# A minibinder against a Gag-pol polyprotein from Sesamum latifolium

## The starting design

The starting design is a helical, 73-residue minibinder directed at a sequence from the Gag-pol polyprotein of Sesamum latifolium, possibly a single domain of it.

Target sequence: MKEVYAIPDRHTRYVATKEFFRTKMTEGTSVQEHGVKMLSLVEKLEDLKAGFNNDTYVNVILQSLPPSFDPFIVNFNMNGLEKSINELINMLVQYEAMIKKPVSSVLVGEVSTSKAKGKSVRR

Starting binder sequence: SPAEAERYLRNIIQQAKGYFPYARRLIKAVKDKKLKRAMKRTLKKLTKAVKGRSSYDYILDLFVELILLVASA

Backbone model:
């Protein structure tokens, strides 16, 4: 048995920690599904006694988001928000729904004065 | 994409830099000389990689190694 003398907890913790930091959301995919993935990675780290404090979890999740979320990240950090992971994911889901709607208030400074054609890509 | 890759590199560099003060404090407190030397060596490599903007994967591997060494303290 090749694992008889292994130290699986150290290697397992290394792999899980690396996965947590390197997992990124692909632009255009669901932030809710990404949030579920990140929560599962956090739970894995906690089970392995390799967890971090909440600030670290929040920062890694924010930094895992694609560029379309940059305005959310800037606003979140600028207001010094202190949220749990679940609260953060709920805010991200709401933000995603907002930026997918063709209304003028989607982003600060973004304007869509008319949607007569219903174009989803423009503006 | 090149833009996404650059963004990820900036983010991991920022995360590593934010960890340095904590890592330095724990290194000073460590009594086990073998562990202390490993922590110092890894922090030195990571600091150099961050300053030189080495590849994302190299910086991440060093960062995770340092995190686990610190957790062993």
């Amino acid at each position: 048995m090749k694992e008889v003398y292994a130290i699986p907890d150290r290697h397992t913790r290394y792999v899980a920690t690396k996965e947590f930091f390197r997992t990124k959301m692909t632009e255009g995919t669901s932030v809710q599904e990404h949030g579920v993935k990140m929560l599962s990675l956090v739970e894995k780290l906690e089970d392995l006694k390799a967890g971090f404090n909440n600030d670290t979890y929040v920062n890694v999740i924010l930094q895992s988001l694609p560029p379309s979320f940059d305005p959310f990240i800037v606003n979140f950090n600028m207001n010094g928000l202190e949220k749990s992971i679940n609260e953060l994911i709920n805010m991200l889901v709401q933000y995603e729904a907002m930026i997918k709607k063709p209304v003028s208030s989607v982003l600060v400074g973004e304007v869509s004065t008319s949607k007569a054609k219903g174009k989803s890509v423009r503006r | 994409s090149p833009a996404e890759a650059e963004r990820y590199l900036r983010n991991i560099i920022q995360q590593a830099k934010g960890y340095f003060p904590y890592a330095r404090r724990l290194i000073k407190a460590v009594k086990d000389k073998k562990l202390k030397r490993a922590m110092k060596r890894t922090l030195k490599k990571l600091t150099k990689a961050v300053k030189g903007r080495s590849s994302y994967d190299y910086i991440l591997d060093l960062f995770v190694e340092l995190i686990l060494l610190v957790a062993s303290a």

All structures and outcomes here come from computation, not laboratory measurement.

On binder helix 3, Leu60, Phe63, Val64, Ile67 and Leu68 cover a target surface that includes Tyr14, Thr17, Lys18, Phe21 and Phe52, while Asp61 makes polar contacts with target Tyr14 and Lys18. On helix 1, Arg7 reaches target Leu65 through Asp70, Tyr8 lies against target Lys24, and Asn11 and Gln15 meet target Gln63.

Each variant is built on the baseline, the best design so far, and compared with it.

## Around target Phe21, Arg22 and Gln63

E4G/F63Y leaves predicted affinity about where it was. Binder Glu4 only grazes target Glu27, and glycine makes no lasting contact. Tyr63 rests on target Phe21 as the phenylalanine did, while binder Asn11 and Gln15 lose their hydrogen bonds to target Gln63 and Gln15 leaves Phe21. The baseline stays the same.

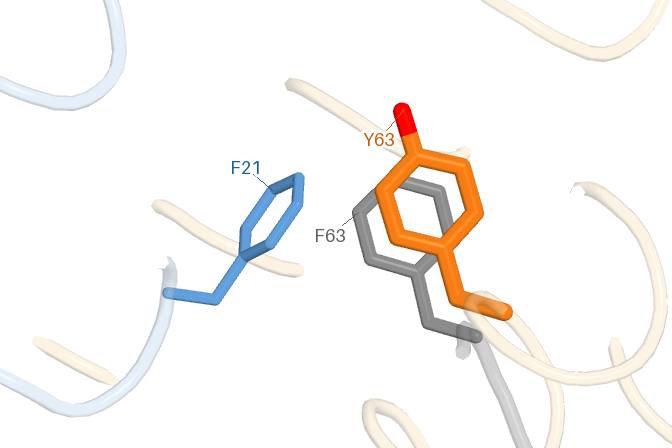
F63Y beside target Phe21, with the old side chain in gray, the new one in orange and target residues in blue. In every panel, a dashed line is a polar contact in that particular model; the description keeps to bonds found in a majority of the models.

D57E is predicted to strengthen binding. Asp57, on helix 3, has no stable partner, whereas glutamate forms salt bridges with target Lys18 and Arg22. The extra methylene probably brings the same negative charge within reach of this basic pair. Glu57 joins the baseline.

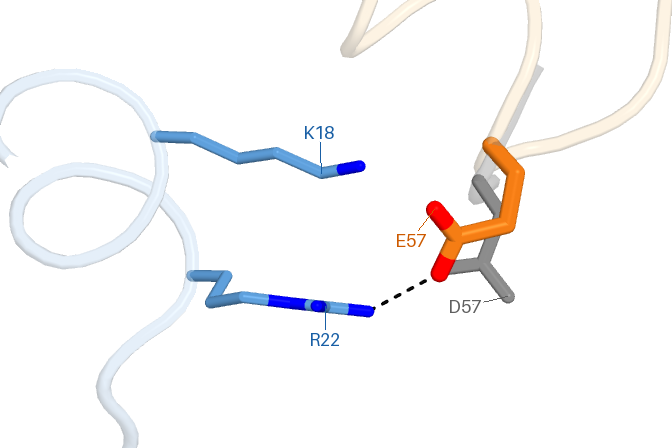
D57E with target Lys18 and Arg22.

With Q14N, predicted affinity rises. Gln14, on helix 1, just brushes target Gln63, and the shorter asparagine has no consistent target contact in this model, so the contacts do not explain the gain. Asn14 is carried forward.

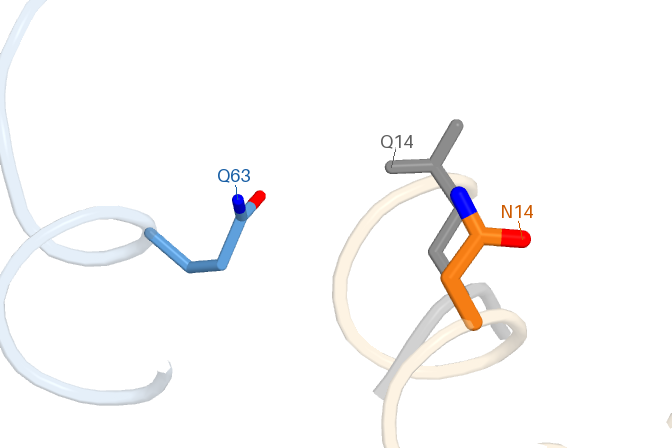
Q14N near target Gln63.

## Both helices, from target Tyr14 to Asp70

Y8D/V64I is predicted to weaken binding greatly. Binder Tyr8 lies against target Lys24, which aspartate hardly reaches. On helix 3, Ile64 touches the same target residues as valine: Tyr14, Thr17 and Lys18. Either lost aromatic packing or crowding by the extra methyl group could be responsible, and neither replacement is kept.

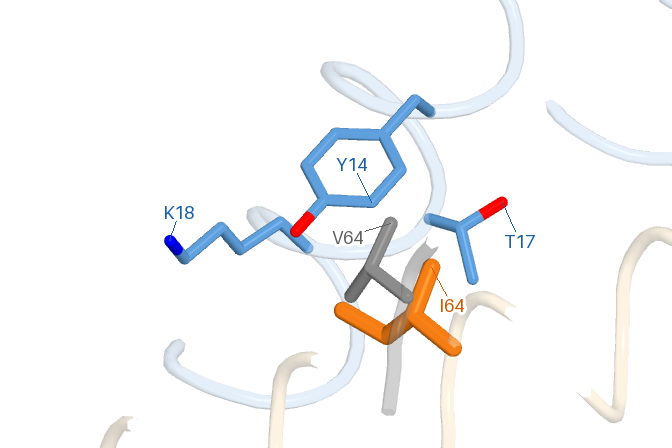
V64I against target Tyr14, Thr17 and Lys18.

Predicted affinity falls steeply with R7E/E57V. In the baseline, binder Arg7 hydrogen-bonds to the backbone of target Leu65, lies along Pro66 and Pro67, and pairs with Asp70. Glutamate would bring a like charge toward Asp70, and Val57 cannot form salt bridges with target Lys18 and Arg22. The variant has no reliably modelled placement, so these are inferences from the baseline, which remains in place.

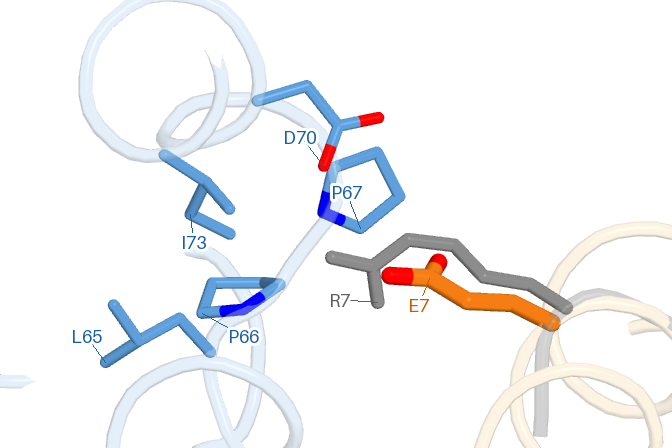
R7E laid onto the earlier design's pose, with target Leu65, Pro66, Pro67, Asp70 and Ile73.

## Helix 1 beside target Lys24 and Gln63

N11S raises predicted affinity. Binder Asn11 by now only leans on target Gln63, whereas serine hydrogen-bonds to it. A small hydroxyl side chain seems to suit this spot better than an amide. Binder Leu68 also gains contact with target Arg10, and Ser11 enters the baseline.

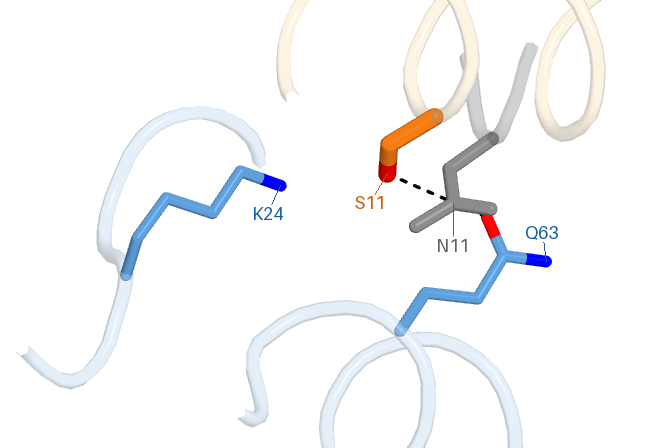
N11S with target Lys24 and Gln63.

Y8D/Q15N is predicted to strengthen binding. Binder Asp8 lies against target Lys24, as tyrosine did. Asn15 keeps the contact with target Phe21 but gives up the glutamine's packing and hydrogen bond with Gln63, and binder Ser11 loses a hydrogen bond there too. These losses do not account for the improvement, and neither replacement can be credited alone. Both are kept. Since Asp8 is tolerated here, suspicion for the earlier Y8D/V64I result shifts toward Ile64, though the background differs.

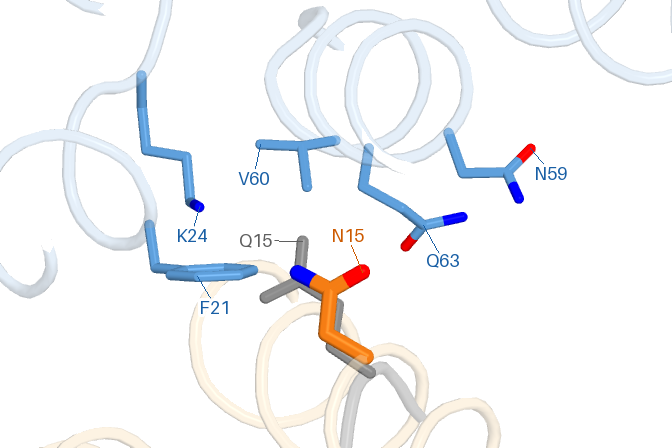
Q15N among target Phe21, Lys24, Asn59, Val60 and Gln63.

## Target Pro67, Asp70 and the Lys18 helix

R7V brings a large fall in predicted affinity. Binder Arg7 hydrogen-bonds to the backbone of target Leu65 and Pro66, covers both prolines and forms a salt bridge with Asp70. Valine, short and uncharged, maintains none of this. The binder shifts, with its Ile12 meeting target Phe21 and its Ile67 leaving target Thr17, which suggests that arginine helps position it. Arg7 stays.

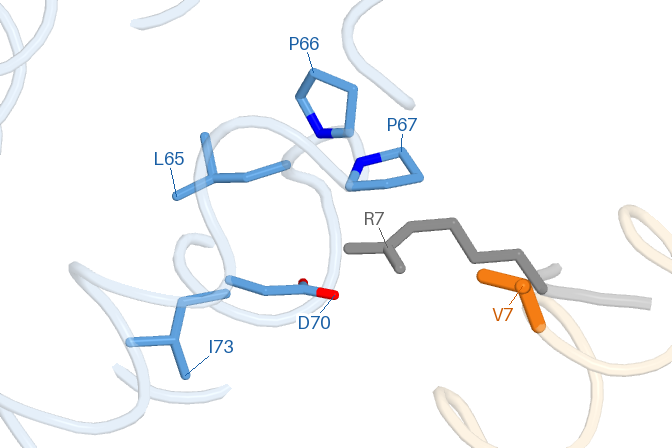
R7V with target Leu65, Pro66, Pro67, Asp70 and Ile73.

L60A is predicted to weaken binding severely. Leu60, on helix 3, sits against target Lys18 and Arg22, whose long stems offer a nonpolar surface despite their charged tips. Alanine is probably too small to cover them, although the variant's position on the target is too uncertain to show this. The baseline keeps Leu60.

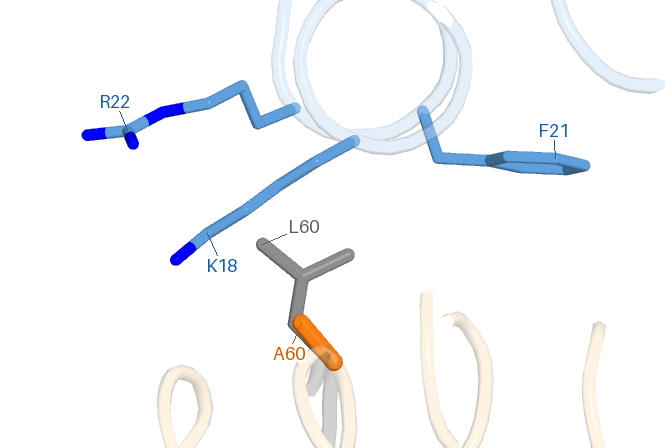
L60A laid onto the earlier design's pose, with target Lys18, Phe21 and Arg22.

For R7K/E65D, predicted affinity falls. Binder Lys7 holds none of the arginine's contacts steadily. Asp65, on helix 3, forms a salt bridge with target Arg10, where glutamate only skimmed Arg10 and Tyr14. Elsewhere, binder Ile12 and Tyr22 gain contacts while Ser11, Val64 and Ile67 lose some. The new ion pair apparently does not offset the losses, and the variant is set aside.

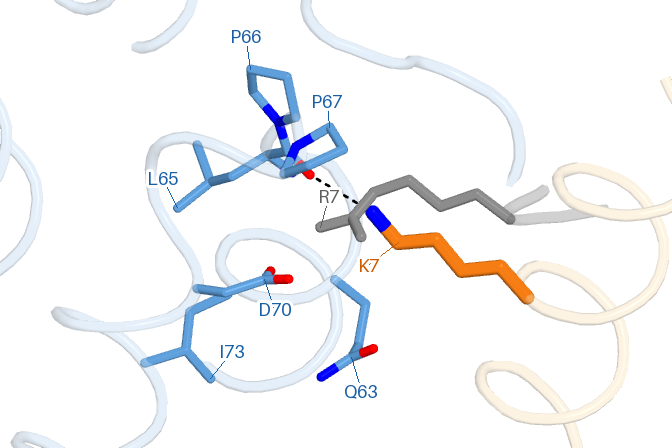
R7K with target Gln63, Leu65, Pro66, Pro67, Asp70 and Ile73.

## Target Arg13 and the stretch from Gln63 to Asp70

S11Y/L68E lowers predicted affinity sharply. Baseline Ser11 hydrogen-bonds to target Lys24 and the Gln63 backbone, but the bulky tyrosine merely rests on Gln63. Binder Glu68 keeps the leucine's contacts with target Arg10 and Arg13 and adds a salt bridge to Arg13, yet loses Tyr14. Binder Ile67 also comes away from target Thr17 and Phe21. Either replacement could be costly, and both are dropped.

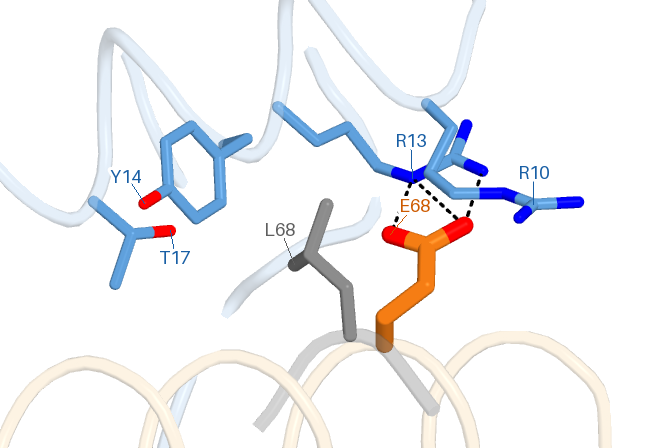
L68E with target Arg10, Arg13, Tyr14 and Thr17.

R7K alone is predicted to weaken binding greatly. This time the binder's lysine retains the hydrogen bond to target Leu65 and the packing on both prolines, but lacks the Pro66 hydrogen bond and the Asp70 salt bridge. Positive charge alone thus seems insufficient: arginine's broad guanidinium group can probably serve several partners at once, as a single amine cannot. The baseline is unchanged.

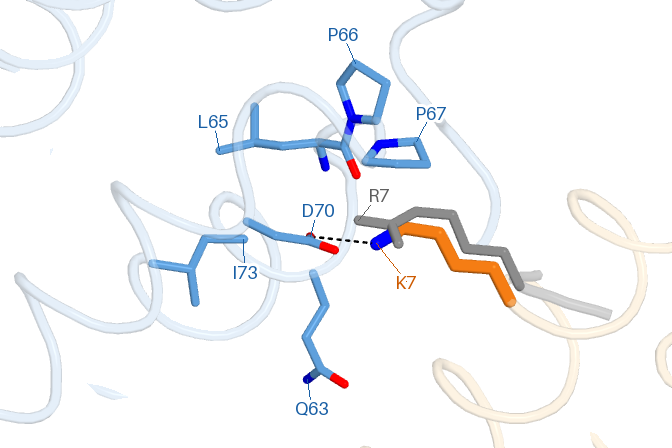
R7K as a single replacement, with target Gln63, Leu65, Pro66, Pro67, Asp70 and Ile73.

## The face of helix 3

With L60N, predicted affinity drops a long way. No dependable binding arrangement emerges, so the leucine's contacts with target Lys18 and Arg22 have no counterpart to inspect. Asparagine is closer to leucine in size than alanine is, but it is polar. Together, the two variants suggest a need for both bulk and hydrophobicity, and Leu60 remains.

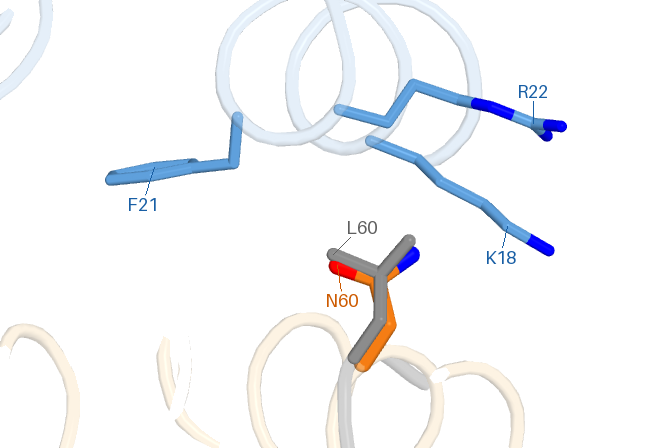
L60N laid onto the earlier design's pose, with target Lys18, Phe21 and Arg22.

D61I/I67L is predicted to make binding much weaker. Isoleucine cannot reproduce binder Asp61's hydrogen bond to target Tyr14 or its salt bridge with Lys18. Leucine changes the branching at binder position 67, where isoleucine fits against target Thr17, Phe21 and Phe52. The modelled complex is too uncertain to read, and the two effects cannot be separated. Neither replacement is adopted.

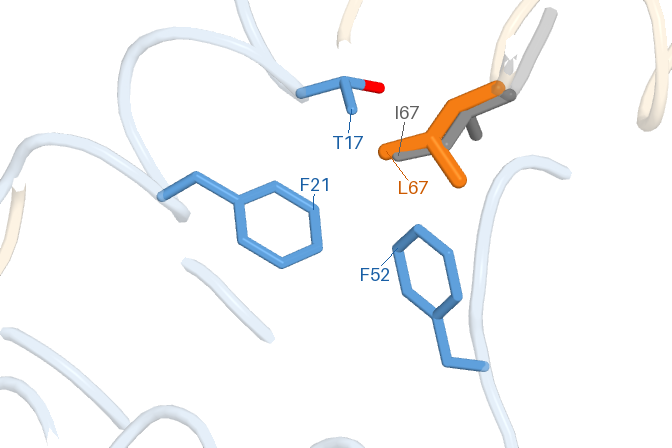
I67L laid onto the earlier design's pose, with target Thr17, Phe21 and Phe52.

## Helix 1 from target Lys24 to Asp55

S11D causes a major loss of predicted affinity. The binder's aspartate touches target Gln63 but makes neither of the serine's hydrogen bonds, to Lys24 and the Gln63 backbone. Binder Arg7 also loses its hold on target Pro66, despite new contacts from binder Ile12, Asn15 and Leu60. As with asparagine and tyrosine, a larger side chain may fit poorly here, and aspartate cannot donate a hydrogen bond to a backbone carbonyl. Ser11 is retained.

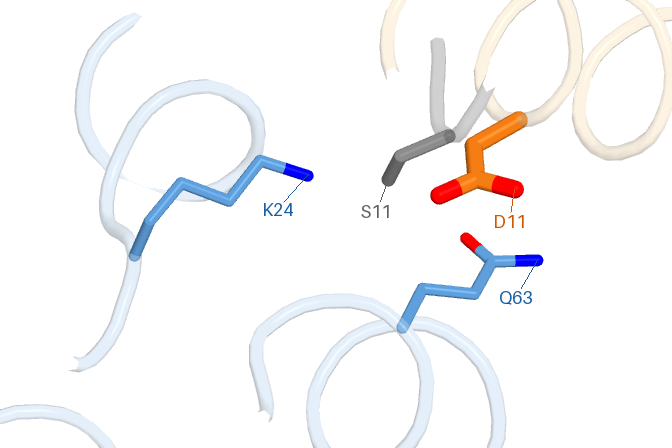
S11D with target Lys24 and Gln63.

Predicted affinity rises with G18V/F63L. Gly18, on helix 1, has no lasting contact, whereas valine reaches target Asp55 and Asn59. On helix 3, Leu63 sits on target Phe21 as phenylalanine did. Binder Ser11 gains contacts with target Gln63 and binder Ile12 meets Phe21, while Arg7 releases target Pro66. Valine may fill a gap and leucine may let the helices settle closer, but neither is tested alone. Both are carried forward.

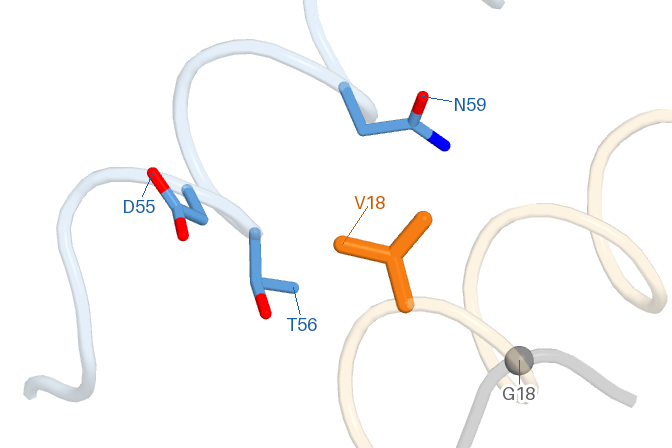
G18V with target Asp55, Thr56 and Asn59.

## The resulting design

The best design overall carries Y8D/N11S/Q14N/Q15N/G18V/D57E/F63L. It is predicted to bind far more strongly than the starting design, and its interface is modelled with confidence.

Final binder sequence: SPAEAERDLRSIINNAKVYFPYARRLIKAVKDKKLKRAMKRTLKKLTKAVKGRSSYEYILDLLVELILLVASA

Helix 1 now makes broader contact. Binder Asn14 and Asn15 hydrogen-bond to target Asn59, and Asn15 also bonds to the backbone of target Val60. Binder Tyr19 and Tyr22 lie against target Phe52. On helix 3, Glu57 retains its salt bridge with target Arg22.

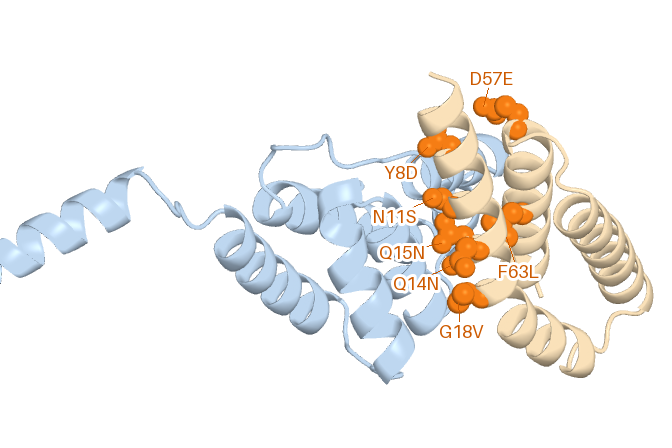
The final complex, with the target in pale blue, the binder in pale orange and the side chains that differ from the start as orange spheres.

## What this target wants from a binder

The predictions favor a hydrophobic helix 3 face across target Tyr14, Lys18 and Phe21. Binder Leu60 has the clearest support, since both shrinking it and making it polar are very costly. Val64, Ile67 and Leu68 are sensible to retain, although their replacements were tested only in pairs. Binder position 63 accommodates phenylalanine, tyrosine or leucine against target Phe21.

Along the edge of that face, the models favor acidic residues facing target Lys18 and Arg22: glutamate at binder position 57 and, on less direct evidence, aspartate at 61.

On helix 1, they favor arginine at position 7, spanning the backbone of target Leu65 and the side chain of Asp70, and a small hydroxyl at 11 beside target Gln63. Asparagines at 14 and 15 and valine at 18 suit the surface around target Asn59, though only Asn14 was tested alone.

The predictions argue against replacing binder Arg7, even with lysine, against larger or acidic side chains at position 11, and against assuming that a new salt bridge will repay lost packing and hydrogen bonds.